The starting design was a nanobody that sat against the nitrogen fixation protein NifZ using all three CDR loops and part of its framework. The structures described here are computed, and so is every change in binding, with no measurement to confirm it.

Target sequence: MTEGRFPKYRRGQRVKAAIDLINDGSFPNTEPDGIVLGAGATGEIVRVAIHTEADVPIYTVDFGVQLLIGCFEEEITVL

Starting nanobody: QVQLQESGGGLVQPGGSLRLSCAASGDISRINIVGWYRQAPGHQRELVAVKLTRRISHYTESVKGRFTISRDNARKMVYLQMNSLKPEDTAVYYCNADTFNPRSVNPDSENYWGQGTQVTVSS

Here is the predicted structure of the unmutated complex.
Amino acid sequence: MTEGRFPKYRRGQRVKAAIDLINDGSFPNTEPDGIVLGAGATGEIVRVAIHTEADVPIYTVDFGVQLLIGCFEEEITVL
Amino acid sequence: QVQLQESGGGLVQPGGSLRLSCAASGDISRINIVGWYRQAPGHQRELVAVKLTRRISHYTESVKGRFTISRDNARKMVYLQMNSLKPEDTAVYYCNADTFNPRSVNPDSENYWGQGTQVTVSS
Repeated sequence: MTEGRFPKYRRGQRVKAAIDLINDGSFPNTEPDGIVLGAGATGEIVRVAIHTEADVPIYTVDFGVQLLIGCFEEEITVL
Repeated sequence: QVQLQESGGGLVQPGGSLRLSCAASGDISRINIVGWYRQAPGHQRELVAVKLTRRISHYTESVKGRFTISRDNARKMVYLQMNSLKPEDTAVYYCNADTFNPRSVNPDSENYWGQGTQVTVSS
């Protein structure tokens, strides 16, 4: 198992999107990247995992009506 | 089938600066995360810097405040600006490209690596 960052948040916590959640990539996309969900939207963390290569937490957040979105830690804050 | 080519390594005195470059080509449409890793003799490869999104970067503690990862999407380039270099930064530096997408329902991760560029910091 990797020695990744210790997650700041846990399953069950209510959070909000701290920034617009964009379907962002590493290199240019000639089409505009759509906003998946706007900043300020609230949800509940339903899964926490560690991305092994980058050693960072990934939070699956339920933003309602089964809108499940994976987030990096910096993209969310607790309520 | 992503190809990465690093450049910009070399010999530099302590306190000096270098800028590493990484050119990406091939089937890059699925590349979401880019990063720099390094490996010194007798050590395992370690993360130096990763760009998780266009706005979010992460650095190993020993390089925070000294190194900056950036990217030029138009030119398909990734950079590592290294300032205030120390002998402990001596290593082969590798560019990494990663297909991981946290918004994906099935987030497979494939990693592509360059050949490496040597950075040597000594007086």

Residues are numbered sequentially along each chain, not by an antibody scheme. The binder's CDR1 and nearby framework gathered around target F27, while CDR2 lay across target V56, F72, E74 and E75. CDR3 reached from target H51 and I58 to the backbone of target I22 and G70.

The first variant was R54K/S109G. Binder R54, in CDR2, had rested against target D24, and S109, in CDR3, had only grazed target H51. Predicted binding was essentially unchanged, so the starting design remained the running best. The lysine barely reached D24 and the glycine made no lasting contact. The pose shifted, taking binder I28 and V34 off target F27 and breaking the hydrogen bond from binder R71 to the backbone of target G25, which suggests these contacts were dispensable.

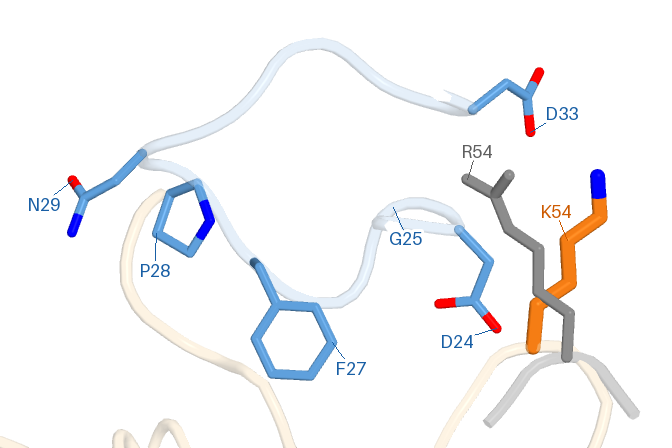
R54K near target D24, F27 and D33, with the old side chain in gray, the new one in orange and target residues in blue. In every panel, a dashed line is a polar contact in that particular model; the discussion ignores those that don't recur across predictions.

D98N/R103G changed two CDR3 residues. Binder D98 had hydrogen-bonded to target H51. R103 had bonded to the backbone of target I22 and G70, leaned on target I69 and formed a salt bridge with target E75. The variant was predicted to bind far more weakly, and the model could not place it with confidence. Glycine has nothing to offer in place of arginine's long, charged side chain, though the lost charge at position 98 may also have mattered.

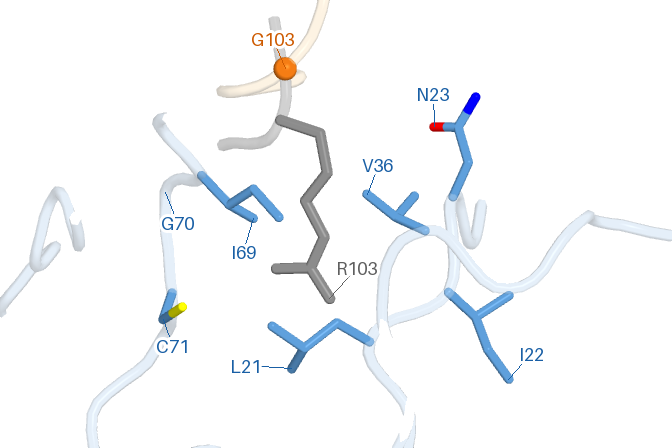
R103G, laid onto the earlier pose, with target I22, I69 and G70.

R103M/N111G replaced the same arginine along with CDR3's N111, which had lain against target E53. The result was a predicted loss, with no reliable pose. Methionine keeps much of arginine's length but cannot supply its salt bridge or side-chain hydrogen bonds, so reach alone may not be enough here.

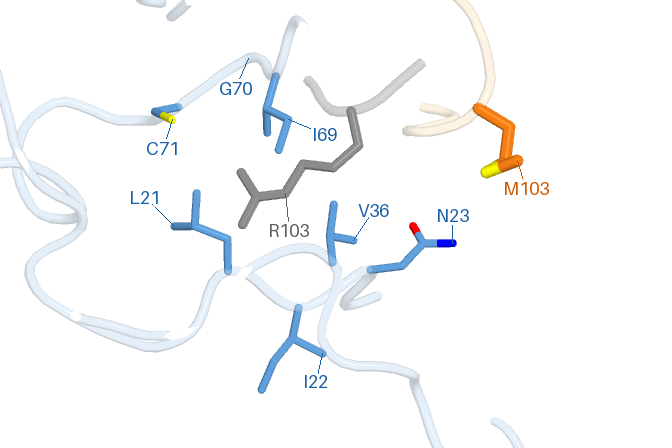
R103M, laid onto the earlier pose, beside target I22, I69 and G70.

In L52V/D98I, the CDR2 leucine had nestled against target V56 and F72, and the aspartate was again the partner of target H51. By the model, this variant was much less likely to bind, and its position was uncertain. Valine may be too short for that hydrophobic patch, and isoleucine cannot accept a hydrogen bond from histidine.

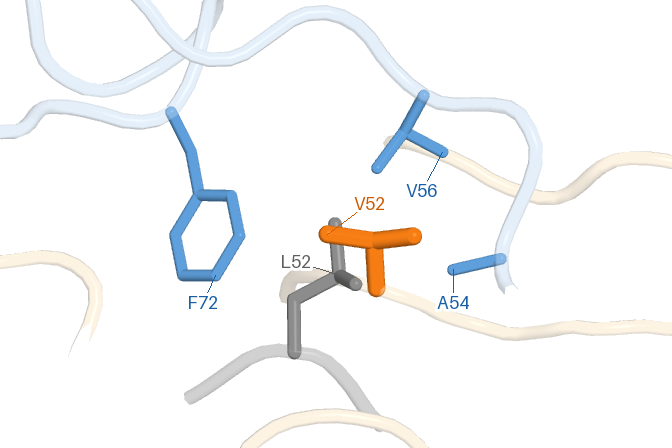
L52V next to target A54, V56 and F72.

V50P/S109A involved two residues at the edge of the interface: binder V50, in CDR2, had brushed target A54, and S109 had brushed target H51. Predicted binding was far weaker, and no trustworthy pose emerged. Such light contacts do not explain the loss. Since position 109 had already tolerated glycine, a plausible cause is that proline distorted the binder's own backbone.

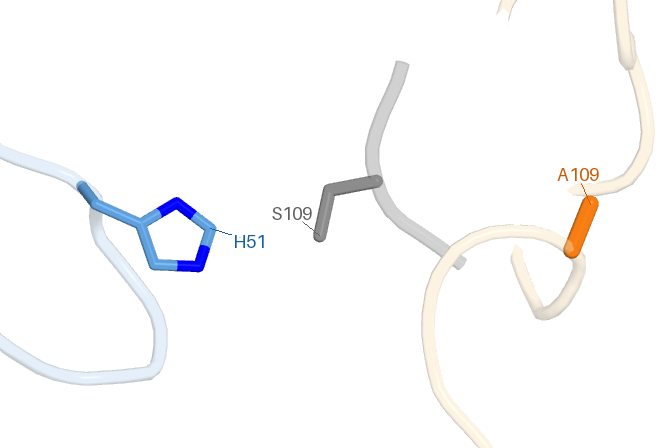
S109A, laid onto the earlier pose, near target H51.

Next came H58R/V105G. Binder H58, in CDR2, had packed against target R5 and hydrogen-bonded to it, while V105, in CDR3, had no steady partner. The variant was predicted to bind more tightly and became the running best. The new arginine formed salt bridges with target E73 and E74 and lay against target V56, which apparently outweighed the like charge of target R5 nearby. G105 made no steady contact, so the arginine is the likelier source of the gain, although it was not tested alone. Binder I28, V34 and R71 again lost their contacts at target F27 and G25.

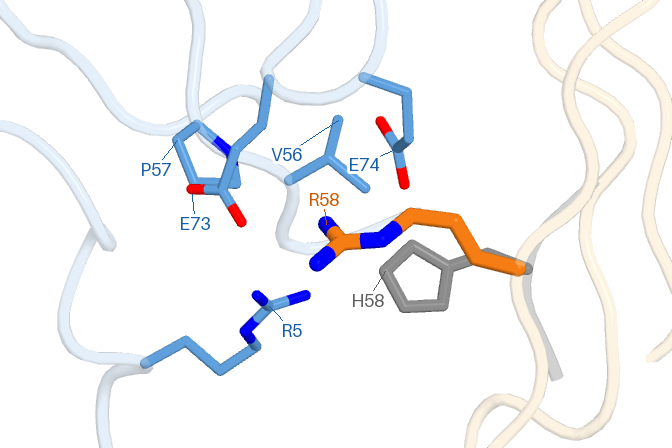
H58R among target R5, V56, E73 and E74.

R54A/N101G was built on that design, in which binder R54 had a salt bridge with target D33 and N101, in CDR3, only skimmed target N23. It brought a large predicted gain and took over as the running best. A54 had no steady contact and G101 barely met target D24, but binder N32 gained a hydrogen bond to the backbone of D24. The replaced residues' own contacts do not account for the gain. Removing their side chains may have let the loops settle closer to the target.

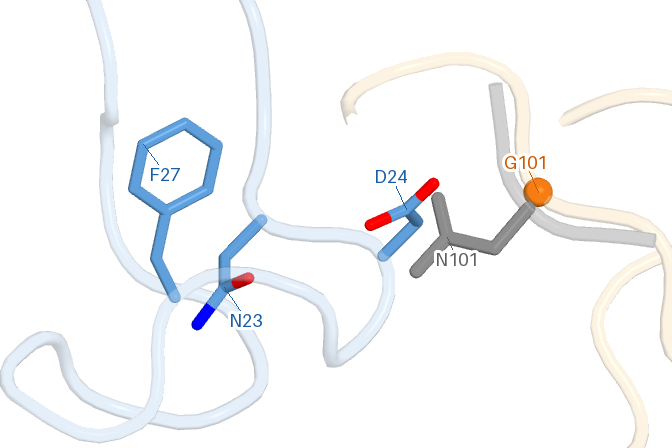
N101G beside target N23, D24 and F27.

F100W/G101N enlarged the CDR3 phenylalanine that had rested on target H51 and I58, and restored asparagine where glycine had grazed target D24. The pair was predicted to bind much worse. Tryptophan kept the old partners and added target V56 and F72, while the asparagine lightly touched target D24 and S26. However, binder I33 came off target F72, P102 came off target G70, and R58 lost its salt bridge to target E73. The extra bulk at either position may have displaced useful neighbors.

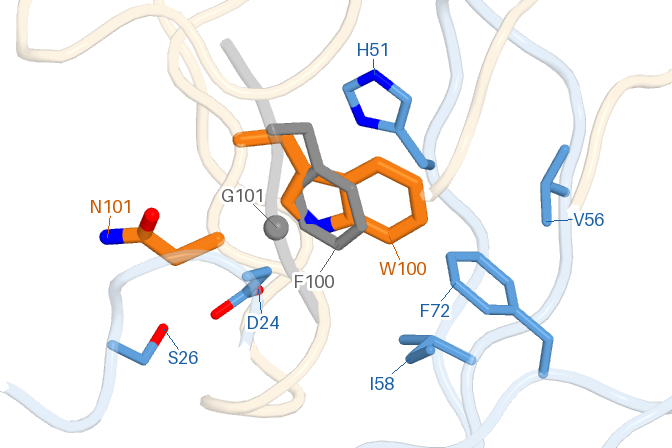
F100W/G101N with target D24, S26, H51, V56, I58 and F72.

T53G/R103V altered a CDR2 threonine that had leaned on target F72, together with the CDR3 arginine. In the running best, R103 lay against target L21, D24 and F27, hydrogen-bonded with target I22, D24 and G70, and paired with target E75. Predicted binding fell sharply, and the model found no convincing pose. A short, nonpolar valine probably could not sustain that network, and glycine also removed a side chain from the F72 patch.

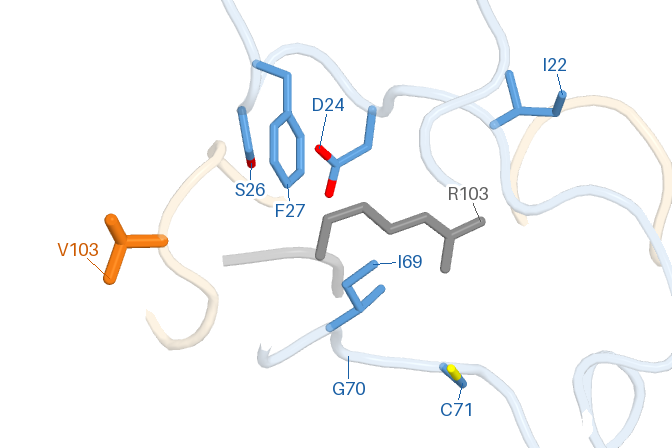
R103V, laid onto the earlier pose, near target I22, D24, F27 and G70.

In F100T/S104F, binder F100 had covered target H51 and I58, and S104, also in CDR3, had just reached target S26. The outcome was a large predicted loss. F104 packed against target S26, F27 and P28, but T100 held no steady contact. Among other shifts, binder P102 left target D24 and R103 left target L21. An aromatic ring at the new site evidently did not make up for what was lost.

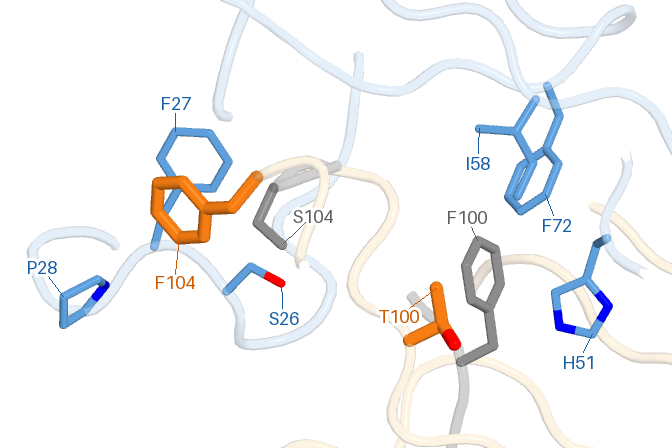
F100T/S104F with target S26, F27, P28, H51 and I58.

R103G/S104G removed both the arginine that linked target I22, G70 and E75 and the serine that grazed target S26. This variant was predicted to bind far more weakly and could not be placed reliably. Besides losing the arginine's contacts, the loop probably became floppier with a run of glycines.

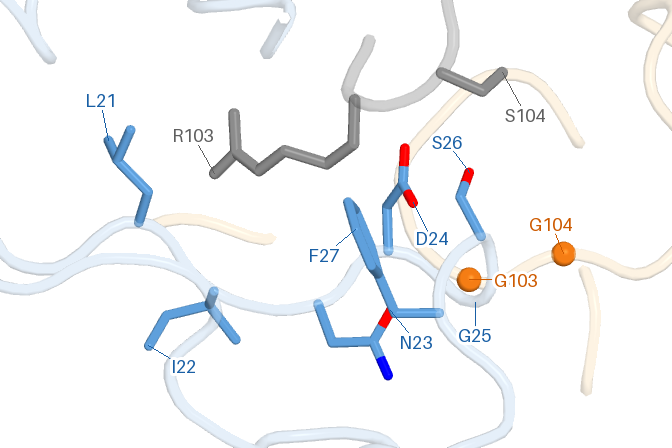
R103G/S104G, laid onto the earlier pose, along target L21 to F27.

R103S/S109N put serine in place of that well-connected arginine and asparagine in place of the serine at the edge of target H51. The model rated it much less likely to bind and gave no dependable pose. Serine can form hydrogen bonds, but is presumably too short to reach the arginine's partners, and it carries no charge.

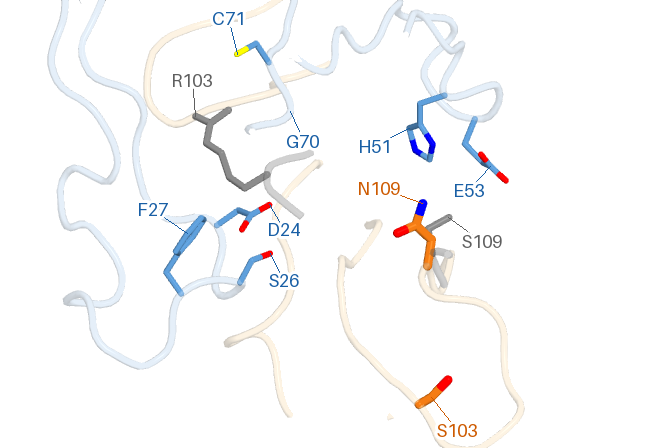
R103S/S109N, laid onto the earlier pose, with target D24, F27, H51 and G70.

R58L/R103G replaced the binder arginines that had paired with the target's acidic helix, R58 with E73 and E74 and R103 with E75. Predicted binding was far weaker, with the pose left unresolved. Neither new residue can form a salt bridge. Every earlier variant containing R103G had also fared badly, so this says little about leucine at position 58.

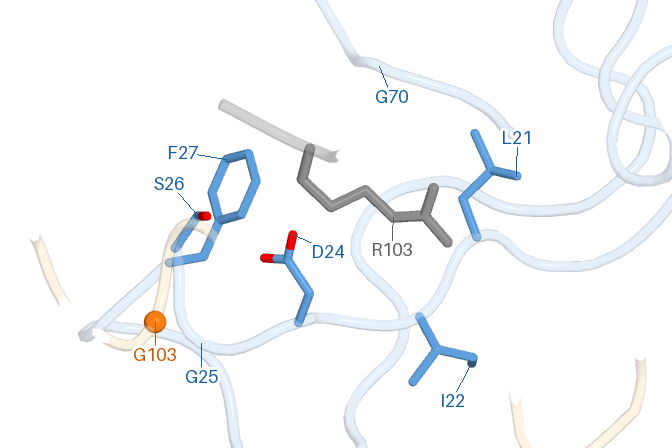
R103G, laid onto the earlier pose, beside target L21, I22, D24, F27 and G70.

F100P/N111S changed the binder's ring on target H51 and I58 and its asparagine against target E53. A large predicted loss followed. The proline only brushed target D24, and the serine barely reached E53. Binder I33 picked up target H51, and other contacts appeared, but binder P102 lost target G70. As with threonine, the smaller residue at position 100 seems to have left the phenylalanine's site poorly filled.

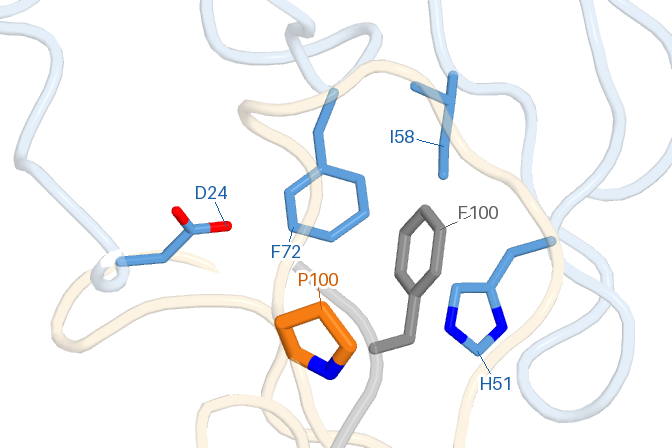
F100P with target D24, H51, I58 and F72.

In I33L/G105Y, the CDR1 isoleucine had packed against target F72 and the CDR3 glycine had lain just within reach of target R47. The variant was predicted to bind worse. Tyrosine settled against R47 and binder R45 gained a salt bridge with target E53, but the leucine only grazed target H51 and F72. Binder P102 also lost target G70, and N111 lost E53. The new peripheral contacts may have come at the expense of the central fit.

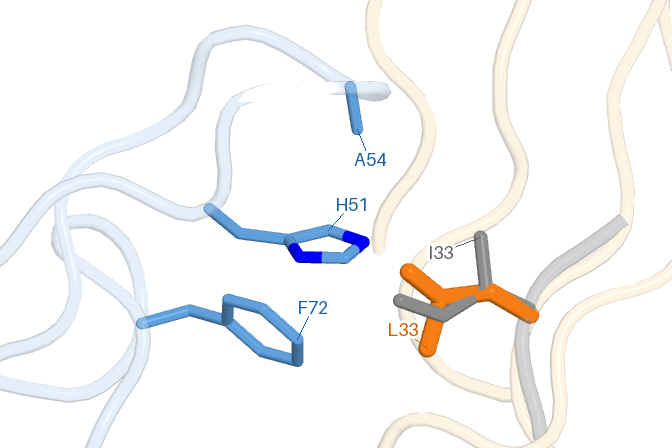
I33L near target H51, A54 and F72.

I33L/I56G paired the same replacement beside target F72 with one at CDR2's I56, which had lain against target E74 and E75. Predicted binding was much weaker. This time leucine kept its contact with F72, whereas G56 had no steady partner. Binder N32 lost its hydrogen bond to target D24, and N111 left target E53. Losing the isoleucine's packing against the helix is a likely cause, though the leucine may have contributed.

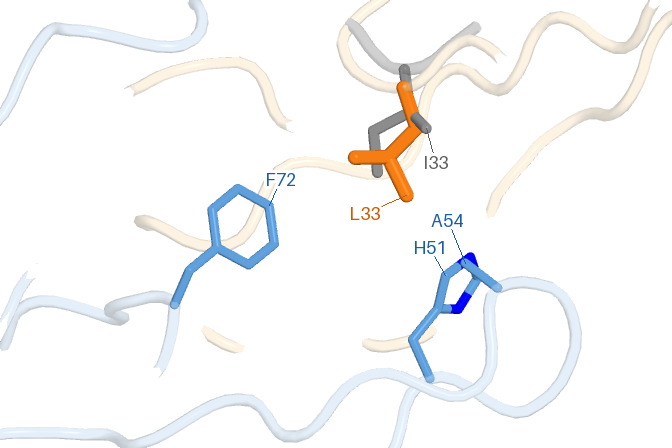
I33L beside target H51, A54 and F72.

P102H/S104G replaced a CDR3 proline that had fitted among target D24, I58, G70 and F72, and the serine that skimmed target S26. The variant was predicted to bind far more weakly. Histidine hydrogen-bonded to target D24 and E75 and packed against target I58, C71 and F72, while glycine still barely met S26. Binder I33 lost F72, and N111 lost target E53. The new bonds may not have repaid the loss of proline's compact shape and rigidity, especially with another glycine nearby.

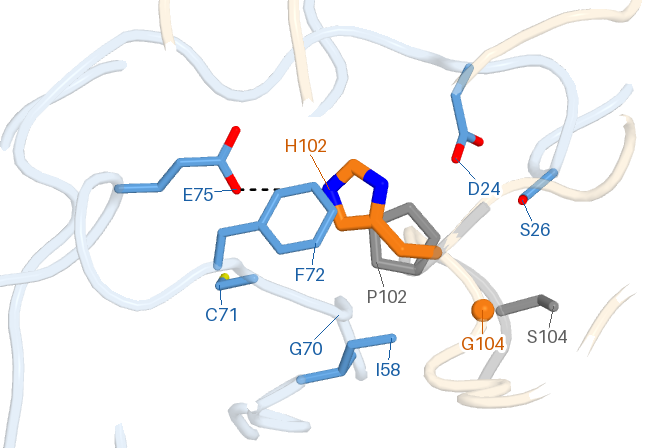
P102H/S104G with target D24, S26, I58, G70, C71, F72 and E75.

The best design overall carried R54A/H58R/N101G/V105G. It was predicted to bind far better than the starting nanobody, and its interface was modelled with confidence.

Final sequence: QVQLQESGGGLVQPGGSLRLSCAASGDISRINIVGWYRQAPGHQRELVAVKLTARISRYTESVKGRFTISRDNARKMVYLQMNSLKPEDTAVYYCNADTFGPRSGNPDSENYWGQGTQVTVSS

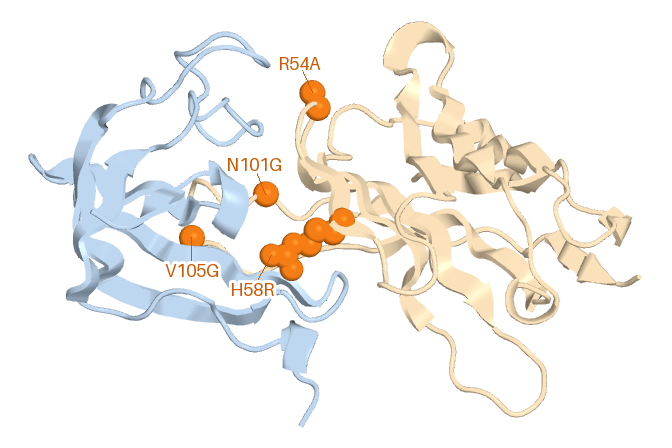
The final complex, with the target in pale blue, the binder in pale orange and the side chains that differ from the start as orange spheres.

The predictions favor a binder that covers the target's hydrophobic patch at V56, I58 and F72 and offers positive charge to its acidic E73 to E75 helix. Binder R58 and R103 supply that charge, and R103 also bonds to the target backbone at I22 and G70. Every variant that replaced R103 was predicted to bind worse. For packing, the model favors binder F100 on target H51 and I58, a rigid P102 beside it, I33, L52 and T53 around target F72, and I56 against the helix. Binder D98 provides a hydrogen bond to target H51, and small residues suit binder positions 54, 101 and 105.

The predictions argue against shortening or neutralizing binder R103, resizing F100, stripping side chains from the packed CDR2 positions, or putting proline at position 50. Added contacts did not help when established ones were lost along the way. Because all the replacements came in pairs, these preferences for single positions remain inferences.